Client: Which surface of the target does the binder cover? The target is inhibitor of vertebrate lysozyme (Ivy) from Pedobacter, and the binder is an 81-residue minibinder.

Target sequence: MSVNKYALILLLMVVFSFSSGYAQSKKRVLKPSSYDSKMNAHYDFDYLKRLNGKYPKEAQLLGNNALTRHLKVLLKDRFIFLKNTWAVETPIEIKNNIFQAWGCQQHNCDQTNFLIVVDLNKNVVYCGIKENGMIKTFSEDNSYNQELFDWSNRN

Starting binder: QPRRFPRLEDGEPDEEYERRQEKLQAKLKELAEKLKKEEDKDSKKGKKGKGQESRREEIEELQDQLEAIAARRRMRRRRRQ

Structure prediction before any mutation:
């Protein structure tokens, strides 16, 4: 994860940066400071636990909900690409409290596809975007996630 | 020398995807047969019904779901690196 190793970017690690970068987190959520420290709280993502086996569209996964707010912050400009390109999909999978949603561009699934992972033990969101063969991965806390790593290495 | 195929613990096993694929294929076959019967019936009257359009949309959606499952299976069955 290219930005995850030594990022001075705003997430959890920004707390050691100067206040100006810290203050810019205002757009993350309406209540960024208290919600931010508790974004890993399991109850914010409790609704995901009921989605196993459902299609993401059926569950309105990228609608007005907590996961989508997290994804908008995590992916920034790339969120719009993911949302507008996600056309076909497999059912949501949860195993060992690891949530996975996978989708792709119609008729181009091998070259343009997406993986959304939520570690429900830590309440951390990960995402992978493959765009026409080029892969980029994202992590809210710069931590390792096995499912995202395997998706990246097998893609 | 190729490595053994370790089963990655990253979601549903490949057997579950295979079962879902078979189920979707069976449903697609059923809907295609129904559409053919409806087309034969409507051709005698020279009309194209809204039921045919709705069924074609359902068939297209199932084809999309099969495309996604096949792509996901191919990626999971690849070896690392």
């Amino acid at each position: 994860m290219s930005v995850n190793k030594y990022a001075l970017i705003l997430l959890l690690m920004v707390v050691f940066s100067f206040s100006s970068g810290y203050a810019q987190s205002k757009k993350r959520v309406l209540k960024p400071s208290s919600y931010d420290s508790k974004m890993n709280a399991h109850y914010d993502f409790d609704y995901l636990k009921r989605l196993n086996g459902k299609y993401p569209k059926e569950a309105q996964l990228l609608g007005n909900n907590a996961l989508t707010r997290h994804l908008k912050v995590l992916l920034k400009d790339r969120f719009i690409f993911l949302k507008n390109t996600w056309a076909v999909e497999t059912p949501i999978e949860i195993k060992n409290n690891i949530f996975q949603a996978w989708g792709c561009q119609q008729h181009n699934c091998d070259q343009t596809n997406f993986l959304i992972v939520v570690d429900l033990n830590k309440n951390v969101v990960y995402c992978g975007i493959k765009e026409n063969g080029m892969i980029k991965t994202f992590s809210e806390d710069n931590s390792y996630n096995q499912e995202l790593f395997d998706w990246s290495n097998r893609n | 020398q190729p490595r053994r195929f370790p089963r990655l613990e990253d979601g549903e096993p490949d057997e579950e995807y295979e079962r879902r694929q078979e189920k979707l294929q069976a449903k697609l076959k059923e809907l295609a047969e129904k559409l053919k019967k409806e087309e034969d019936k409507d051709s005698k009257k020279g009309k194209k019904g809204k039921g045919q359009e709705s069924r074609r949309e359902e068939i297209e959606e199932l084809q999309d779901q099969l495309e996604a499952i096949a792509a996901r299976r191919r990626m999971r069955r690849r070896r690392r690196q």

Consultant: It covers the target's strands carrying V88, E93 and W102, the loop from Q105 to D110, and the end of the chain around R154, mostly using its second helix. All structures and binding outcomes here come from computation, not measurement.

Client: The first mutant combines E12K, E67R and R80V. The binder's E12 contacts target E93, E67 hydrogen-bonds to H107 and rests against C109, and R80 grazes the R154 region. Is this likely to make the binder stickier?

Consultant: No, likely far less sticky than the starting design, our incumbent. No reliable binding position emerges. Reversing the charge at 67 may disrupt the bonds to target H107, but the mutations cannot be judged separately.

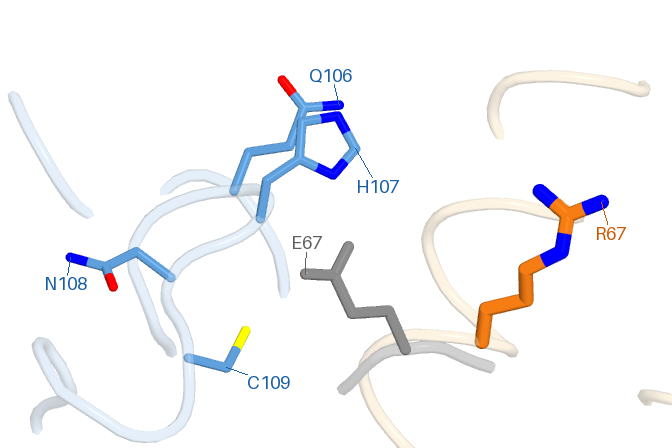
E67R near target H107 and C109, overlaid on the incumbent's pose, with the old side chain gray, the new one orange and target residues blue. The close-ups each come from a single predicted structure, whose polar contacts are dashed; the text follows the consensus of the predictions, so the two can differ.

Client: In the second helix, A68 sits against target V88 and E89. Does the A68R mutant show enhanced affinity?

Consultant: No, predicted affinity is greatly diminished, and the binder's placement is uncertain. Alanine probably fits a close approach to the strand that leaves no room for arginine, even with an acidic neighbor.

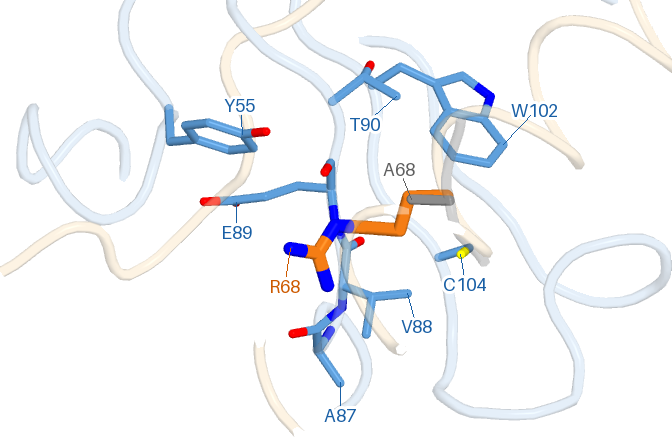
A68R near target V88, E89 and W102, overlaid on the incumbent's pose.

Client: Take D10E, E67Q, A71G and R74Y. D10 has no lasting contact, E67 bonds to target H107, A71 brushes W102, C109 and D110, and R74 forms a salt bridge with D110. Harmful or helpful?

Consultant: Very harmful, apparently, with no convincing complex predicted. Tyrosine cannot keep the salt bridge, glutamine removes a charge, and glycine tends to loosen helices. Any of these could contribute.

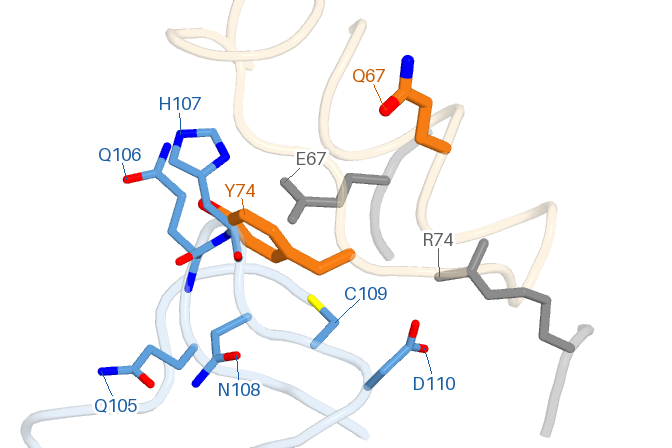
R74Y and E67Q near target H107, C109 and D110, overlaid on the incumbent's pose.

Client: What about E12M, E67R, R76T and R78Y? E12 meets target E93 and E67 meets H107. R76 pairs with E93, and both R76 and R78 hydrogen-bond to R154. Is this worth pursuing?

Consultant: No, it is predicted to bind worse, without a dependable pose. Threonine cannot replace the charge pairing with target E93, and E67R is present again, though neither is isolated as the cause.

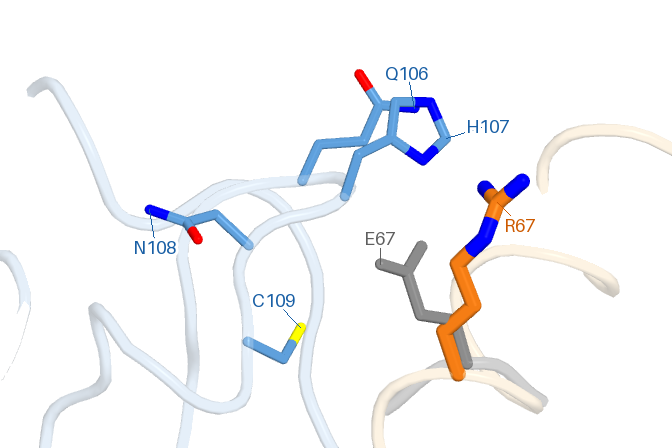
E67R near target Q106, H107 and C109, overlaid on the incumbent's pose.

Client: The binder's M75 lies against target W102 and N155. Does M75K lose or gain affinity?

Consultant: It loses a great deal in the prediction, and finds no clear placement. Lysine is about as long as methionine, so the likelier problem is burying a charge beside the target's tryptophan.

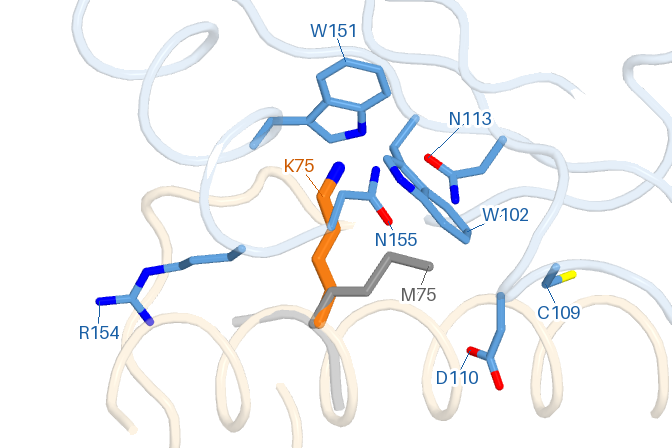
M75K near target W102, R154 and N155, overlaid on the incumbent's pose.

Client: I69, in the second helix, only skims target T90. Is I69A likely to make the binder stickier?

Consultant: Yes, likely stickier, so this becomes the incumbent. Alanine still skims T90, and binder R78 now rests on target R154, but hydrogen bonds from Y17 to E93 and from E67 to H107 drop out. The contacts do not explain the gain well; alanine's preference for helices may help.

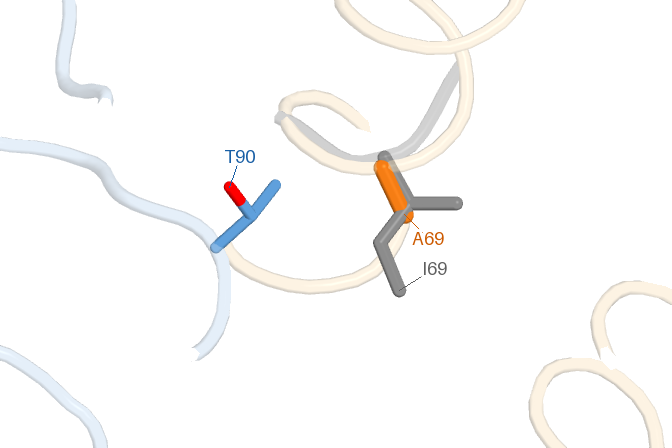
I69A beside target T90.

Client: Next are K29E, M75L and R80P. K29 has no stable target contact, M75 now lies against target W102 and N113, and R80 is near the similarly charged R154. Is affinity enhanced over the incumbent?

Consultant: Yes, predicted affinity is enhanced, and all three carry forward. P80 settles against target R154, L75 lightly touches the W102 patch, and binder A71 gains contact with C109. E29 stays clear of the target. Relief of charge repulsion at 80 is plausible, but the credit belongs to the set.

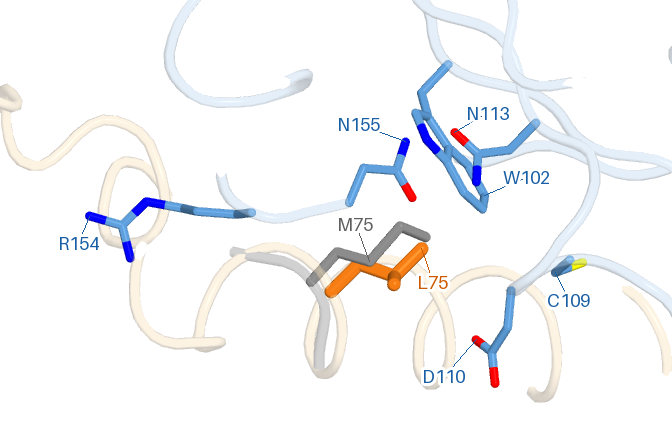
M75L among target W102, N113, R154 and N155.

Client: A32, in the first helix, makes no regular contact with the target. Is A32L harmful or helpful?

Consultant: Neither, apparently: predicted binding is about the same. Leucine makes no contact either, which probably explains it. The incumbent stays.

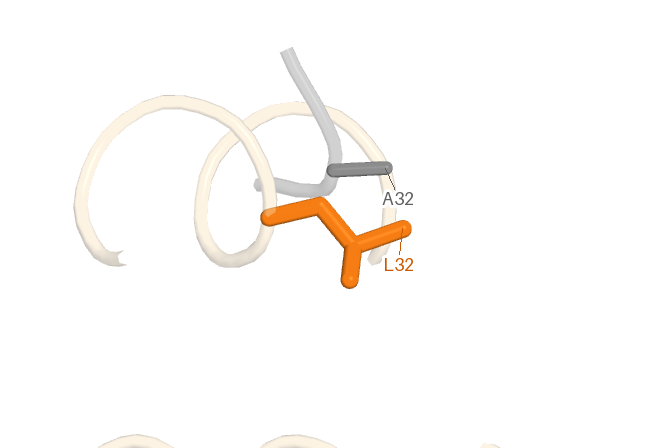
A32L, with no target residue close enough to be drawn.

Client: The binder's R72 lies against target T90 and W102, pairs with E93 and hydrogen-bonds to Q100. Is R72Y worth pursuing?

Consultant: Not for binding, which is predicted to be roughly unchanged. The binder adopts a different pose, with tyrosine against target T90 and P91. Ring packing may compensate for the lost polar bonds, so this need not mean that position 72 is unimportant. We keep arginine.

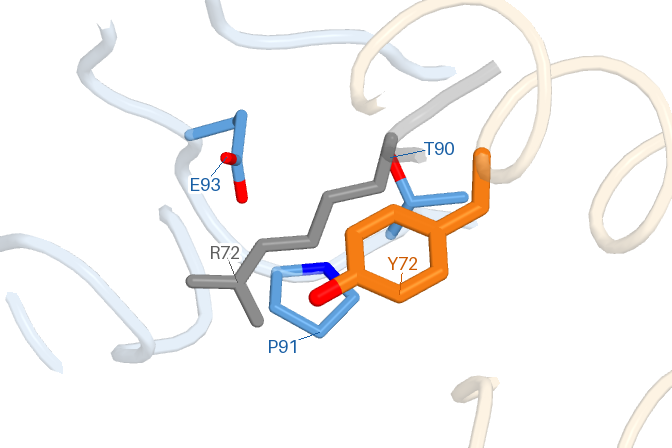
R72Y near target T90, P91 and E93, with the old binder overlaid on the new pose.

Client: Consider F5A with L75Q. F5, in the opening loop, rests on target F149 and N153, while L75 lightly touches the W102 patch. Does affinity rise or fall?

Consultant: It is predicted to fall sharply, leaving no trustworthy pose. Both mutations remove hydrophobic surface. A polar residue at 75 being unwelcome would fit the M75K result, but losing the phenylalanine could matter as much.

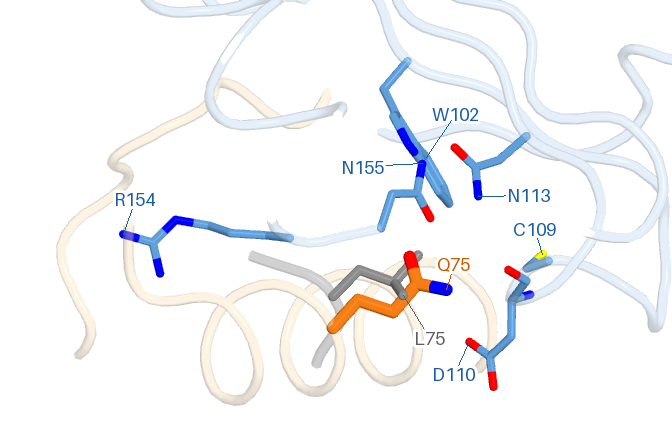
L75Q near target W102, N113 and N155, overlaid on the incumbent's pose.

Client: R19A, R20L, A32L and E39M all fall in the first helix, and none of the old residues holds a contact with the target in the incumbent. Are they likely to make it stickier?

Consultant: Yes, likely stickier, giving a new incumbent. L20 lies against target P91, and binder F5 gains contacts with E93, I94 and K95. The other mutated residues stay off the target. Leucine suits proline's nonpolar ring, making R20L an attractive explanation, though an unproven one. A32L alone makes little difference.

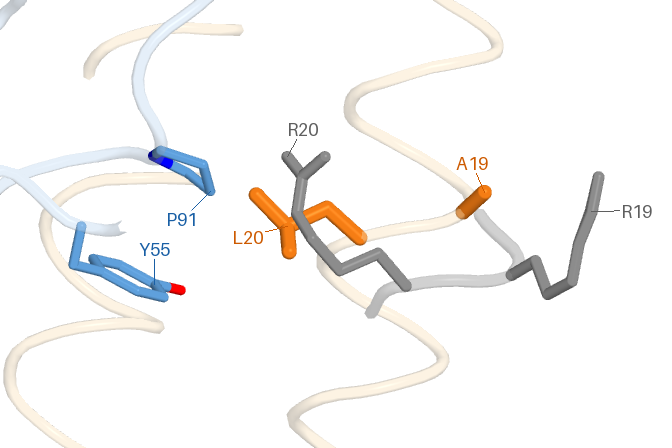
R20L and R19A near target Y55 and P91.

Client: Now D64G and Q65H, in the second helix. D64 touches target V88 and hydrogen-bonds to Q106, and Q65 leans on Y55. Does this mutant show enhanced affinity?

Consultant: Yes, enhanced in the prediction, and both mutations are kept. H65 retains the Y55 contact and adds a hydrogen bond to the backbone of target E89, while G64 only grazes V88. Binder R72 pairs with E93 and L75 meets N155, although F5 loses its contacts with I94, K95 and I98. Histidine's ring and new bond may outweigh the lost Q106 bond, or glycine may allow a closer fit.

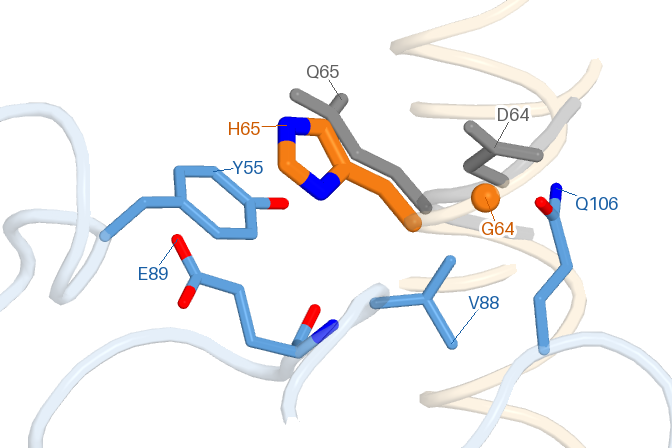
Q65H and D64G near target Y55, V88, E89 and Q106.

Client: G11, in the opening loop, has no persistent target contact. Is G11A harmful or helpful?

Consultant: Neither, apparently, as modelled binding is comparable. Alanine also stays off the target. The bond from binder H65 to target E89 disappears without an evident cost, which cautions against crediting it too much. Glycine stays.

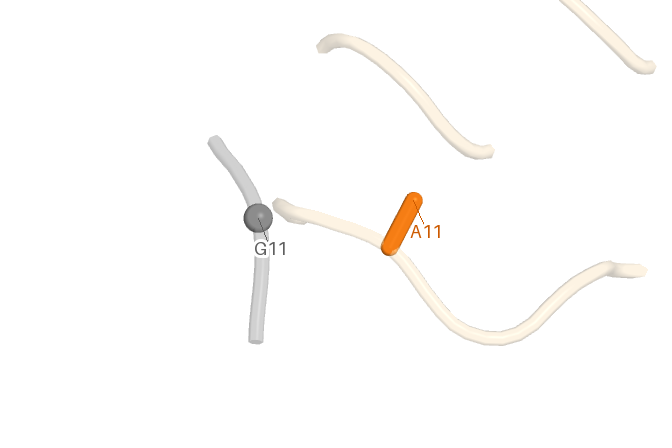
G11A, with the old binder overlaid on the new pose and no target residue close enough to be drawn.

Client: How about E22A, K36L and R76K? E22 and K36 do not engage the target, while R76 pairs with target E93 and bonds to R154 through a backbone hydrogen bond. Worth pursuing?

Consultant: No, it is expected to bind worse. K76 keeps both interactions, but the pose shifts, and binder Y17, L20 and H65 lose interactions with target E93, P91 and E89, respectively. Either lysine's different geometry or the changes to the first helix could move the binder.

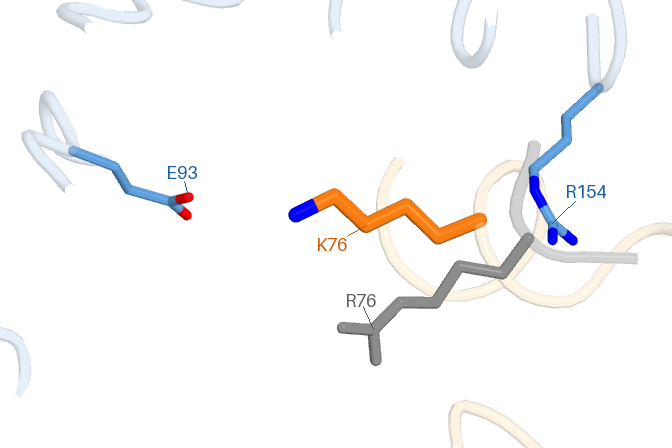
R76K near target E93 and R154, with the old binder overlaid on the new pose.

Client: Take R7T, L8N, G64L and E67Q. R7 has no settled contact, L8 brushes target E93, and G64 brushes V88. E67 lies against Q106 and C109 and bonds to the H107 backbone. Is affinity lost or gained?

Consultant: Much is lost, by prediction. The pose shifts, N8 and Q67 lack lasting contacts, T7 skims target A23 and Q24, and L64 skims V88, Q106 and H107. Binder R72 gains a bond to T90, but the Y17, L20 and H65 interactions go again. Bulk at 64 or the missing charge at 67 may dislodge the helix.

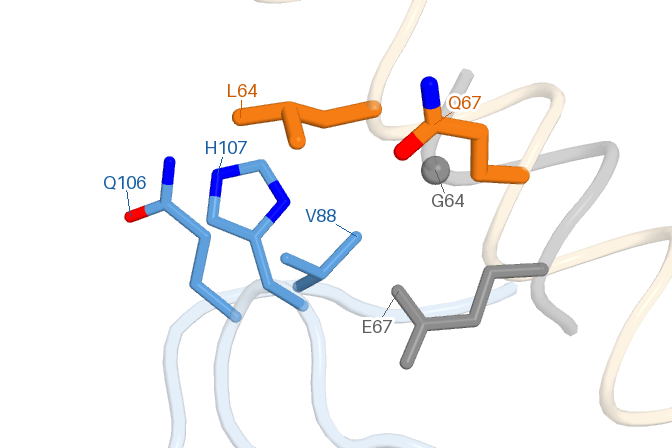
E67Q and G64L near target V88, Q106 and H107, with the old binder overlaid on the new pose.

Client: R79, in the binder's tail, just reaches target N153 and R154. Is R79N likely to make it stickier?

Consultant: No, likely unchanged, so the incumbent stands. Asparagine makes the same faint contacts, suggesting that this side chain contributes little. Binder R72 loses its salt bridge to target E93 with no clear penalty.

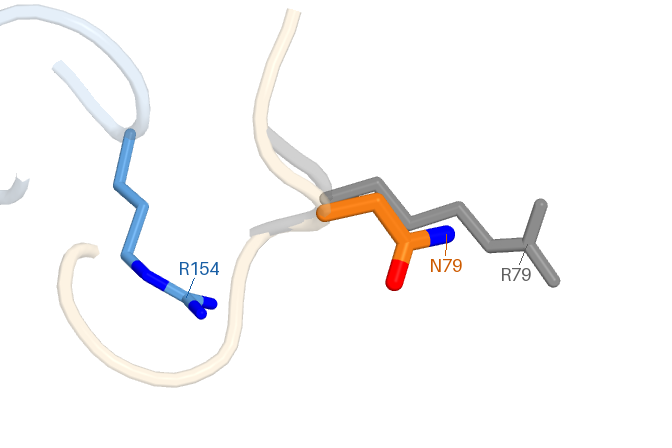
R79N beside target R154.

Client: Which design is best overall?

Consultant: The one carrying R19A, R20L, K29E, A32L, E39M, D64G, Q65H, I69A, M75L and R80P. It is predicted to bind far better than the start, with a confidently modelled interface.

Final sequence: QPRRFPRLEDGEPDEEYEALQEKLQAKLEELLEKLKKEMDKDSKKGKKGKGQESRREEIEELQGHLEAAAARRRLRRRRPQ

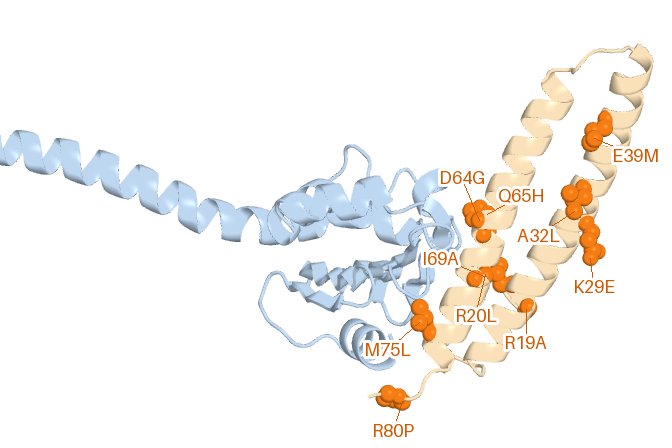
The final complex, with the target pale blue, the binder pale orange and side chains that differ from the start as orange spheres.

Client: What does this target want from a binder?

Consultant: The predictions favor a second helix with small residues where it runs close: A68 against target V88 and E89, A71 against C109, and A69 near T90. They favor nonpolar methionine or leucine at 75, near W102 and N155. Around these, the best design has R72 and R76 pairing with target E93, R74 with D110, and E67 holding the H107 loop. Every mutant altering 67 is predicted to bind worse, though each carries other mutations.

At the edges, the favored combinations place binder L20 on target P91, H65 on Y55 with glycine before it, and uncharged P80 on R154. Binder Y17 bonds to E93, while R78 and Q81 hold R154 and N153. The predictions argue most directly against arginine at 68 and lysine at 75, and more tentatively against bulk at 64, glutamine at 75, or replacing E67, R74 or R76.